Substitutions in a two-helix minibinder against an actinomycete glyoxalase/bleomycin resistance protein/dioxygenase superfamily protein

The target, a glyoxalase/bleomycin resistance protein/dioxygenase superfamily protein from Actinomycetes, posed a mixed chemical problem. Its binding site combined greasy side chains from helices and strands, two exposed tryptophans and a proline-rich loop with backbone polar groups and a few charged residues. A binder had to cover the nonpolar surface without leaving the polar groups unsatisfied. The structures were computed models, and the effect of each substitution was likewise calculated, by comparing how a structure prediction model scored the interfaces; nothing was measured.

Target sequence: MSGLEVLGVCHLGLAVPDIAEFRRSWGPLLGVGDWFEADITQPAGAVTLFGEPTGEATSRVAFGRFGDTALELVEPRTGETRTSRWLAAHGPGIHHVCVWVPSVPDALAALPPGAQVSYAPTSLCTATPPGPGDFWAYVEVAGARVPWCVELMDVRAVDTVRARFGDHLRYPS

Starting binder, 78 residues: SDVEAFIAALEELLEDVRRSMEAVKEYMEEVAEEAASSSSDDDDDNGDYNDILNLLELIYEFLEAIERQIEEAIEKLQ

Structure prediction before any mutation:
């Protein structure tokens, strides 16, 4: 077996220019009544974009649940992220699907040909052990057979993720 | 009206979801064809194809669930 095992889908991610506008227009209609919002700051050098360390970047995220699904809104604010580059190129819409894996480092080592890391904590590209926030990575297939990224999320961080986001995400059984 | 605007926004999202589902389905077909045309009996290559297909199936099913939720929301507004 290859090393890429998927334990379940966590959420659908949308790139949006303005979380408040989306929540006003679509959130009540989708049945999402309880959003969890947070500011994300990624210091200079903390993440890579297609293998290159980036400068400082900030974003706001909102997680909301409707039925058996979960939605993340990502609003890039300053600096360059995969989401800001994607939003500039494509406009608002589906940006990623997030899945749980047993180990992000193992999944990245086992990527099939044609897939690459597009956005990830820098520690996952070096011999440095991951820090407490280094439980995710975005991967993409060259040639864009699907129009968006797959985000990998490490199930070993599930207790940390659940403590922060609660019932706003889907978790593996 | 506000209701008409909400329906239009939901229909736009629904179309984006449906395009994503079709793209996933087309990629699944391509991977399955590559797996079948690989005559390698050696096979670690078959495990790689199966992992990709399993991932795509899970994503497709999740997108179907989102499609149903959006359809239900639109139906309730009509």
């Amino acid at each position: 077996m290859s090393g890429l095992e998927v334990l379940g889908v966590c959420h659908l991610g949308l790139a949006v220019p303005d979380i408040a506008e989306f929540r006003r227009s679509w959130g009540p209609l989708l049945g999402v009544g309880d959003w969890f919002e947070a500011d994300i700051t990624q210091p200079a050098g903390a993440v890579t974009l297609f293998g290159e360390p980036t400068g400082e970047a900030t974003s706001r995220v909102a997680f909301g649940r409707f039925g058996d699904t979960a939605l993340e809104l990502v609003e890039p604010r300053t600096g360059e992220t995969r989401t800001s580059r994607w939003l500039a190129a494509h406009g608002p819409g589906i940006h990623h699907v997030c899945v749980w894996v047993p180990s992000v480092p193992d999944a990245l080592a086992a990527l099939p040909p044609g897939a690459q890391v597009s956005y990830a904590p820098t520690s996952l590209c070096t011999a440095t052990p991951p820090g407490p926030g280094d439980f995710w990575a975005y991967v993409e297939v060259a040639g864009a057979r699907v129009p968006w990224c797959v985000e990998l999320m490490d199930v070993r961080a599930v207790d940390t993720v659940r403590a922060r986001f609660g019932d706003h995400l889907r978790y593996p059984s | 009206s506000d209701v008409e605007a909400f329906i239009a926004a939901l229909e736009e999202l629904l179309e984006d979801v449906r395009r994503s589902m079709e793209a996933v389905k087309e990629y699944m077909e391509e991977v399955a064809e590559e797996a079948a045309s690989s005559s390698s009996d050696d096979d670690d290559d078959n495990g790689d194809y199966n992992d990709i297909l399993n991932l795509l199936e899970l994503i497709y099913e999740f997108l179907e669930a989102i499609e149903r939720q959006i359809e239900e929301a639109i139906e309730k507004l009509q």

In the starting model, two binder helices lay on the target. Helix 1 carried Phe6, Ala9, Leu10 and Leu13 against target Trp26, Leu29 and Leu30, and Ser20 and Val24 against target Trp148. Helix 2 placed Leu55, Leu58, Ile59, Phe62 and Ile66 along the target's strands, over residues such as Val6, Val9, Leu12, Phe66 and Val97.

The first mutant, F6W/Q69K, changed one residue near the start of helix 1 and one in the second half of helix 2. It was predicted to strengthen binding and became the parent sequence. Phe6 had packed on target Leu29, and Trp6 kept that contact; Lys69 stayed against target Phe66, as Gln69 had. Tryptophan's larger aromatic surface may have suited the leucine, but the two substitutions were not separated, so neither can be credited alone.

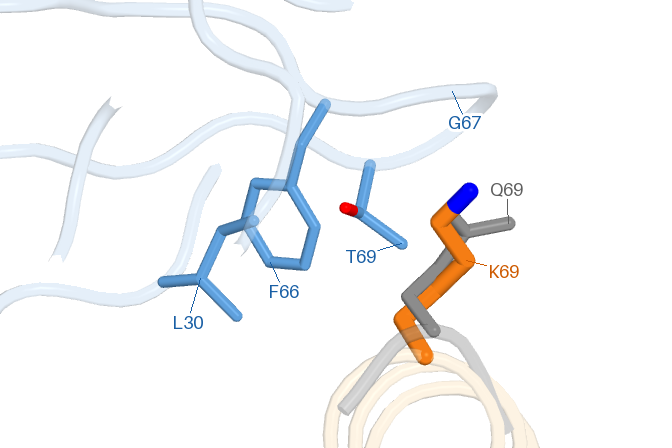
Close-up of Q69K, with the old side chain in gray, the new one in orange and target residues including Leu30, Phe66 and Thr69 in blue. Here and below, any dashes link polar atoms that lie close in one sampled model; the text counts only contacts that most of the models share.

L58A shortened a side chain in the middle of helix 2. The substitution was predicted to stabilize the complex, and it was carried forward. Leu58 had packed on target Val6, Gly8 and Val9, whereas Ala58 made only slight contact with the two valines. The contacts do not explain the gain, since several were lost, including the hydrogen bond from Asp16 to the backbone of target Ile94. Relief of crowding by the smaller side chain is possible.

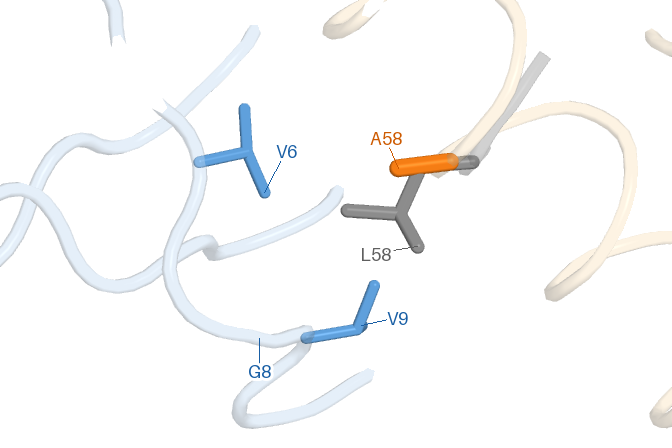
Close-up of L58A with target residues Val6, Gly8 and Val9.

S20H introduced an aromatic, polar side chain in helix 1. This mutant was also predicted to bind more strongly than its parent, and His20 was retained. Ser20 had hydrogen-bonded to and packed on target Trp148. His20 gave up that hydrogen bond but still packed on the tryptophan, while adding packing on target Ile94 and a hydrogen bond to its backbone. The Asp16 hydrogen bond to the same backbone returned as well. Histidine probably suited this spot because it offers both a flat ring and polar nitrogens.

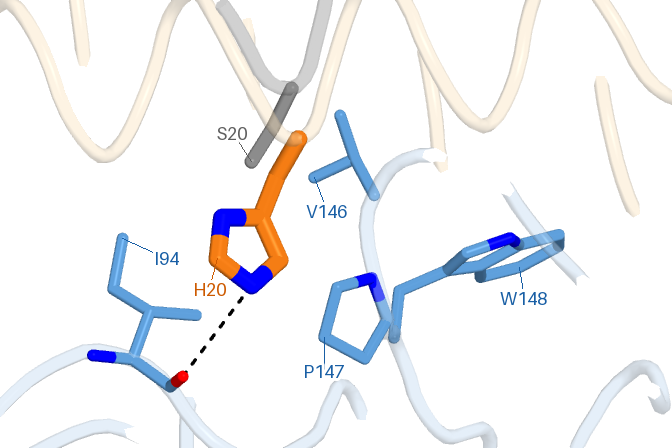
Close-up of S20H with target residues Ile94, Val146, Pro147 and Trp148.

D16A, one helical turn before His20, replaced an acid with a methyl group. It was predicted to destabilize the complex strongly, so Asp16 was kept. In the parent sequence, Asp16 packed on target Ile94 and hydrogen-bonded to its backbone; Ala16 lost the hydrogen bond and nearly all of the packing. The likely problem was the absence of any polar group on alanine beside the exposed backbone.

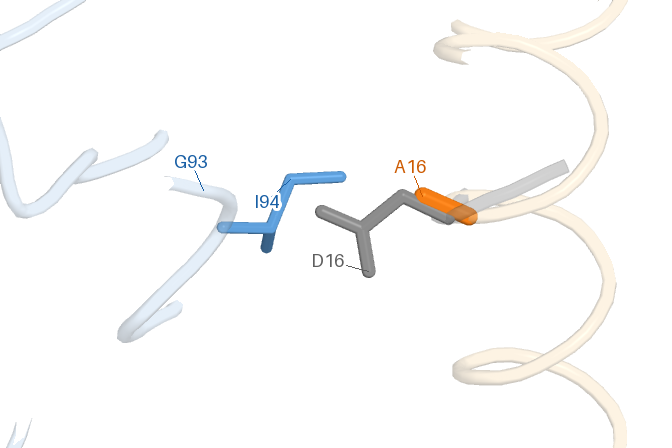
Close-up of D16A with target residues Gly93 and Ile94.

Y27W enlarged an aromatic residue in the second half of helix 1. A large loss of binding strength was predicted, and the parent sequence stood. Tyr27 had packed on target Pro112, Val141 and Trp148. Trp27 kept only Val141 of these, and reached instead to target residues 143 to 146, with a hydrogen bond to the backbone of Gly143. Meanwhile, Asp16 and Val17 lost their contacts with target Ile94. The larger side chain may have been accommodated only at the expense of the rest of helix 1.

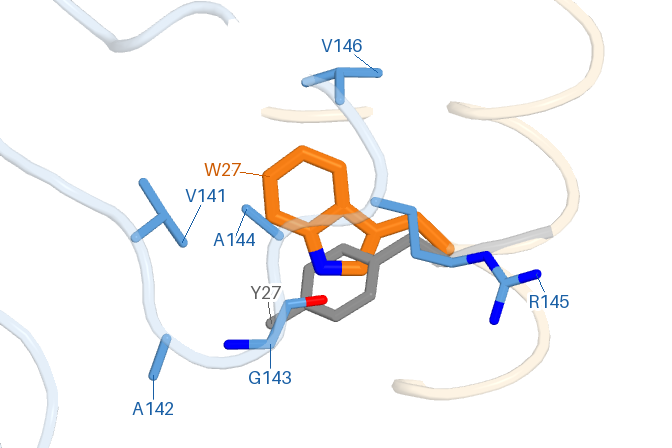
Close-up of Y27W, with the old binder laid onto the new pose, and target residues Val141 to Val146.

A73L lengthened a side chain near the end of helix 2. The complex was predicted to be more stable with Leu73, which entered the parent sequence. Ala73 had made only marginal contact with target Leu29, while Leu73 packed on target Leu30 and Phe66. The simplest inference is that the larger nonpolar side chain buried more of this greasy patch.

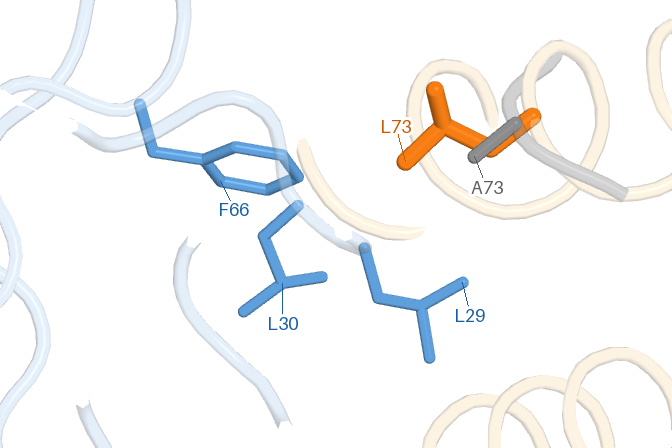
Close-up of A73L with target residues Leu29, Leu30 and Phe66.

A23I put a bulkier, branched side chain into helix 1, opposite the target's 146 to 148 stretch. It was predicted to weaken binding greatly and was not carried forward. Ala23 had packed on target Val146 and Trp148; Ile23 packed on Pro147 instead. Val17 no longer touched target Ile94, the salt bridge between Glu26 and target Arg145 was gone, and Tyr27 left Pro112. There was probably too little room for isoleucine here.

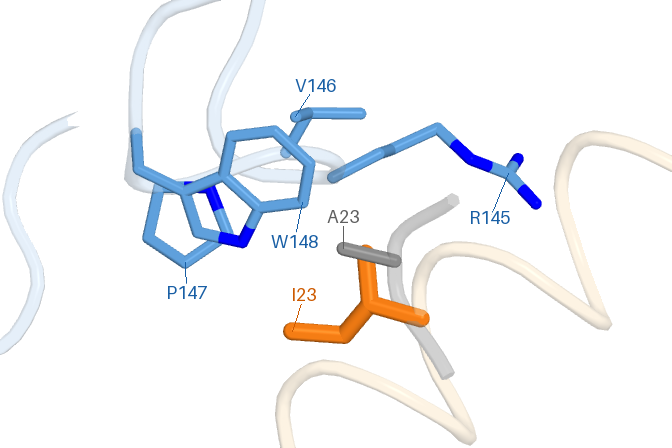
Close-up of A23I with target residues Arg145, Val146, Pro147 and Trp148.

Y27S returned to position 27 with a small polar residue. Predicted binding was essentially unchanged, and Tyr27 stayed in the parent sequence. Tyr27 had packed on target Pro112, Val141 and Trp148 and hydrogen-bonded to the backbone of Pro113. Ser27 still packed on Val141 and Trp148, and formed hydrogen bonds to Trp148 and to the backbone of Val141 and Ala142. The new polar contacts may have offset the lost aromatic surface.

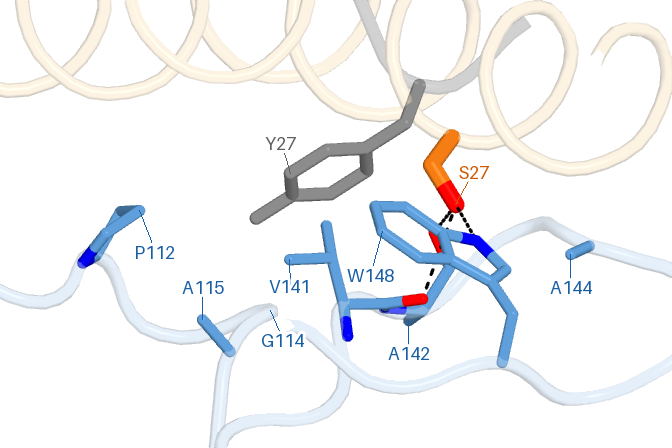
Close-up of Y27S with target residues including Pro112, Val141, Ala142 and Trp148.

D16S tested a smaller, uncharged polar residue at position 16. It was predicted to be neutral, and the parent sequence was unchanged. Ser16 lost the hydrogen bond to the backbone of target Ile94 and made only faint contact with that residue, much as Ala16 had. Loss of the modelled hydrogen bond therefore cannot by itself account for the large penalty with alanine. Serine's remaining polarity may matter, although no contact shows it.

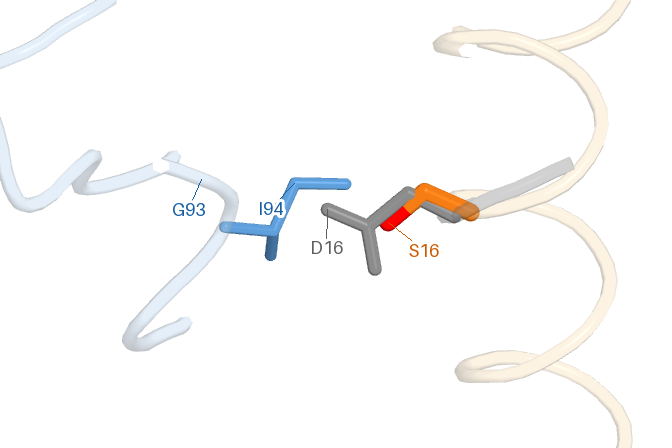
Close-up of D16S with target residues Gly93 and Ile94.

L13F/D16S combined that serine with a larger aromatic residue one turn earlier in helix 1. The pair was predicted to leave stability about where it was, and neither substitution was adopted. Leu13 had packed on target Trp26 and Ile94; Phe13 held both and added Leu30. Ser16 again made little contact with Ile94. The added packing brought no predicted benefit, perhaps because leucine already filled the site adequately.

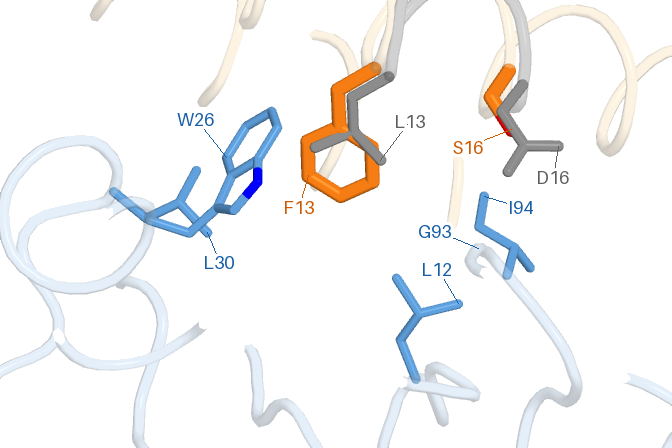
Close-up of L13F/D16S with target residues including Trp26, Leu30 and Ile94.

D45R/D48K/I52M changed two acids and a nonpolar residue near the start of helix 2. The triple mutant was predicted to strengthen binding, and all three substitutions were carried forward. Residue 45 had no steady target contact before or after. Asp48 had packed on target Ser2, whereas Lys48 packed on Ala110 and Pro112 and hydrogen-bonded to the backbone of Ala109. Met52 kept the contacts of Ile52 with Leu4 and Pro112. Lysine's longer, positively charged side chain may have suited the backbone at Ala109 better than an acid, but the three effects were not isolated.

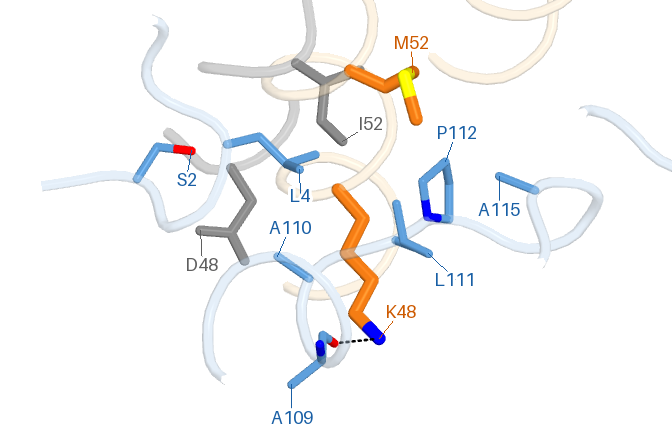
Close-up of D48K and I52M with target residues including Ser2, Leu4, Ala109, Ala110 and Pro112.

V17Y placed a large aromatic residue beside Asp16 in helix 1. It was predicted to destabilize the complex, and Val17 was retained. Val17 had packed on target Ile94; Tyr17 kept this contact and added Leu12. In exchange, Leu13 lost target Leu30, and Asp16 lost both its packing on Ile94 and its hydrogen bond to that residue's backbone. Tyrosine's bulk probably disturbed its neighbors more than its own new contact repaid.

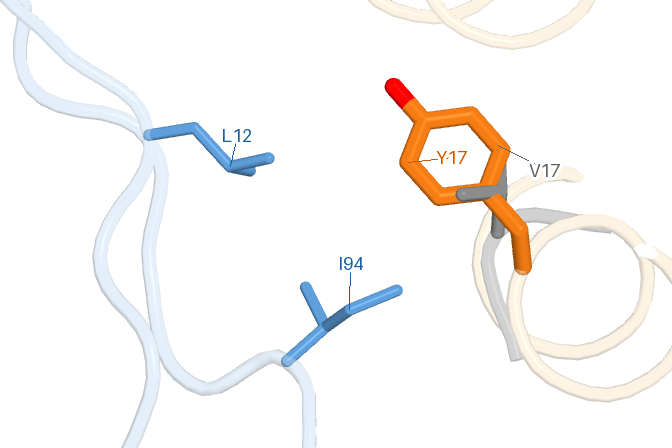
Close-up of V17Y with target residues Leu12 and Ile94.

K48R exchanged one positively charged side chain for another in helix 2. No meaningful change in binding was predicted, and Lys48 remained. Lys48 had hydrogen-bonded to the backbone of target Ala109 and packed on Ala110 and Pro112; Arg48 hydrogen-bonded to the backbone of Leu111 instead. The shared positive charge and long reach of the two residues may explain their near equivalence.

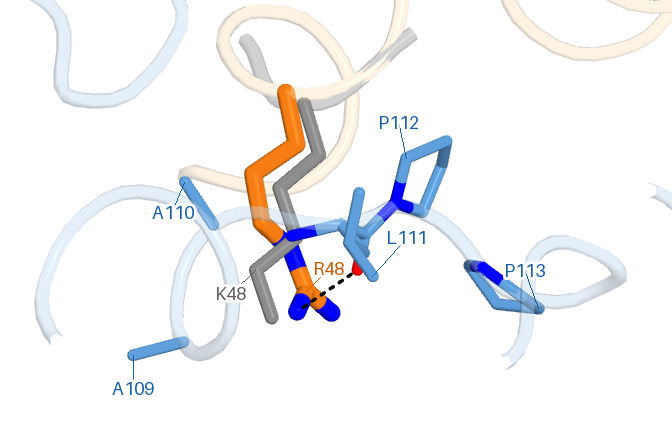
Close-up of K48R with target residues Ala109 to Pro113.

Y27S/V31I/K48R joined two earlier substitutions to a slightly larger nonpolar residue late in helix 1. This mutant too was predicted to be about as stable as its parent, which was kept. Ser27 held target Val141 and Trp148 and again hydrogen-bonded to Trp148 and to the backbone of Val141 and Ala142. Ile31 gained packing on Gly114 and Val141, where Val31 had no steady contact. Arg48 kept Ala110 and Pro112 but lost the hydrogen bond to Ala109. Gains and losses may simply have balanced.

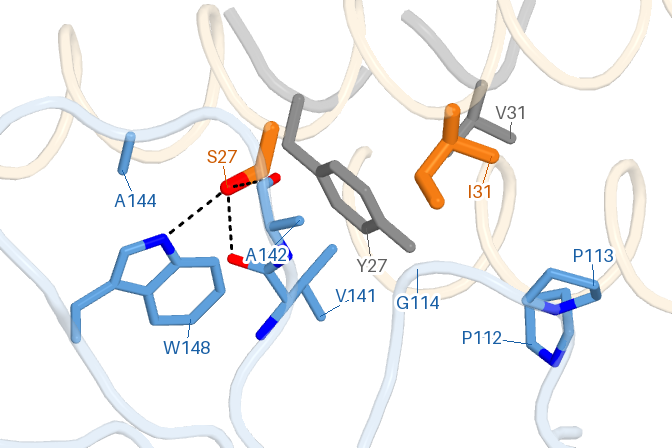
Close-up of Y27S and V31I with target residues including Gly114, Val141, Ala142 and Trp148.

I66H put a polar ring into the nonpolar stretch of helix 2. Binding was predicted to weaken, and Ile66 was kept. Ile66 had packed on target Phe66. His66 retained that contact, added Leu12 and Thr69, and formed a hydrogen bond to Thr69, so its local contacts do not explain the decline. The cost of burying a polar side chain among greasy neighbors is a plausible cause.

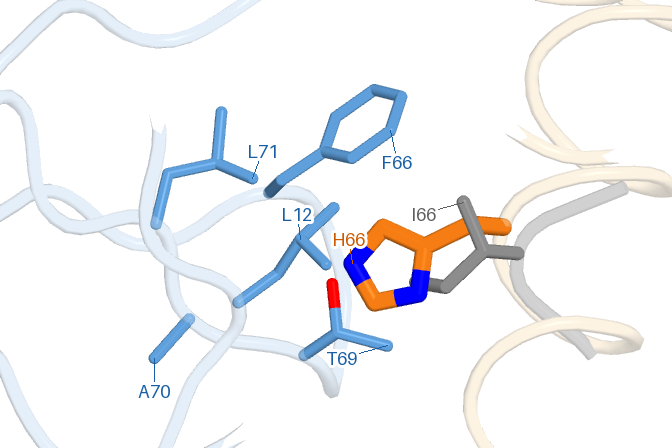
Close-up of I66H with target residues including Leu12, Phe66 and Thr69.

E30D/K48R paired a shortened acid late in helix 1 with arginine in helix 2. The double mutant was predicted to be neutral, and the parent sequence was retained. Neither Glu30 nor Asp30 had a steady target contact. Arg48 kept packing on target Ala110 but lost Pro112 and the hydrogen bond to the backbone of Ala109. Like K48R alone, the pair preserved the charge at both positions, which may be why little changed.

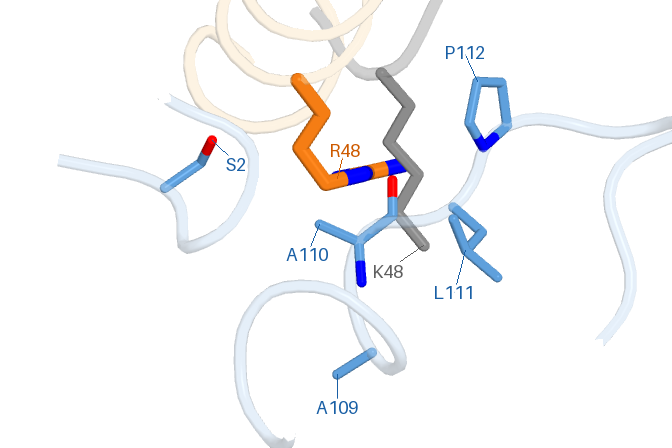
Close-up of K48R with target residues Ser2 and Ala109 to Pro112.

L13F/E30D/K48R added the phenylalanine to that pair. Predicted stability again barely moved, and none of the three substitutions was adopted. Leu13 had packed on target Trp26 and Leu30; Phe13 held both and also touched Leu12, Leu14 and Ile94. Arg48 packed on Ser2 and Ala110, without the hydrogen bond to Ala109, and Asp30 remained free of the target. More aromatic surface at position 13 evidently did not ensure a predicted gain.

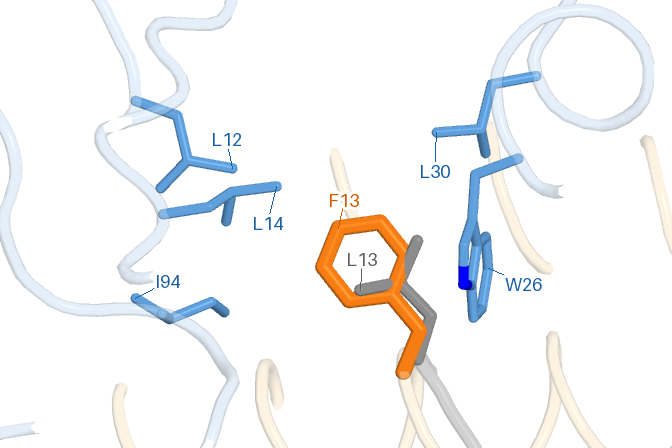
Close-up of L13F with target residues Leu12, Leu14, Trp26, Leu30 and Ile94.

The best design overall was therefore the D45R/D48K/I52M mutant, which also carried F6W, Q69K, L58A, S20H and A73L. It was predicted to bind far more strongly than the starting design, with a confidently modelled interface. Whether it binds in reality is unknown.

Final binder sequence: SDVEAWIAALEELLEDVRRHMEAVKEYMEEVAEEAASSSSDDDDRNGKYNDMLNLLEAIYEFLEAIERKIEELIEKLQ

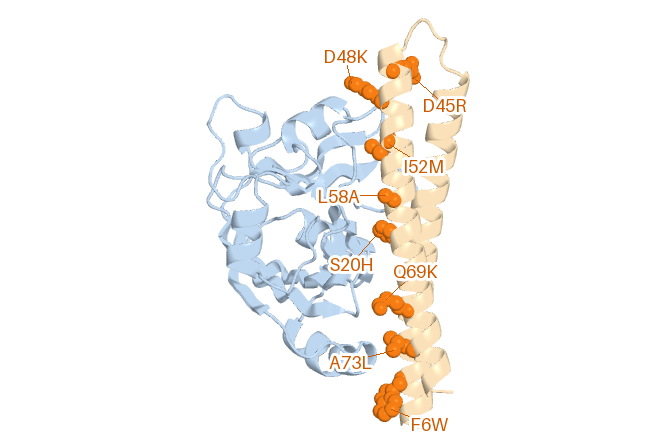
The whole final complex, with the target in pale blue, the binder in pale orange, and the side chains that differ from the start as orange spheres.

Taken together, the predictions favored a binder that covers the target's greasy surface with side chains of fitted size. On helix 1, Trp6, Ala9, Leu10 and Leu13 covered target Trp26, Leu29 and Leu30. On helix 2, Leu55, Ile59, Phe62, Leu63, Ile66 and Leu73 formed a nonpolar face over the strands and target Phe66. Leucine was favored over alanine at position 73, and isoleucine over histidine at 66. Phenylalanine at 13 appeared tolerable, though it was tried only alongside other substitutions.

More bulk was not always better. The predictions favored alanine over leucine at position 58, alanine over isoleucine at 23, and valine over tyrosine at 17. Position 27 accepted tyrosine or serine about equally, but tryptophan carried a large predicted penalty. New local contacts were a poor guide in such cases, because they often came with losses elsewhere.

Polar groups mattered where the target exposed its backbone. Near target Ile94, position 16 called for a polar side chain: aspartate and serine were predicted to be equivalent, and alanine much worse. Histidine was favored over serine at position 20, between Ile94 and Trp148. Beside target residues 109 to 112, a long, positively charged side chain at position 48 appeared suitable, with lysine and arginine nearly interchangeable, although the change from aspartate was only seen together with D45R and I52M. Lys69 packed on target Phe66 and, in the final model, formed a salt bridge with target Asp68; its separate contribution remains unresolved.

For this target, then, the predictions favor nonpolar side chains over the strands and the tryptophan-leucine patch, small residues where helix 1 meets Val146 and Trp148 and where helix 2 meets Val6, and polar or positively charged groups beside exposed backbone. They advise against oversized side chains at positions 17, 23 and 27, a polar ring at 66, and a purely nonpolar residue at 16.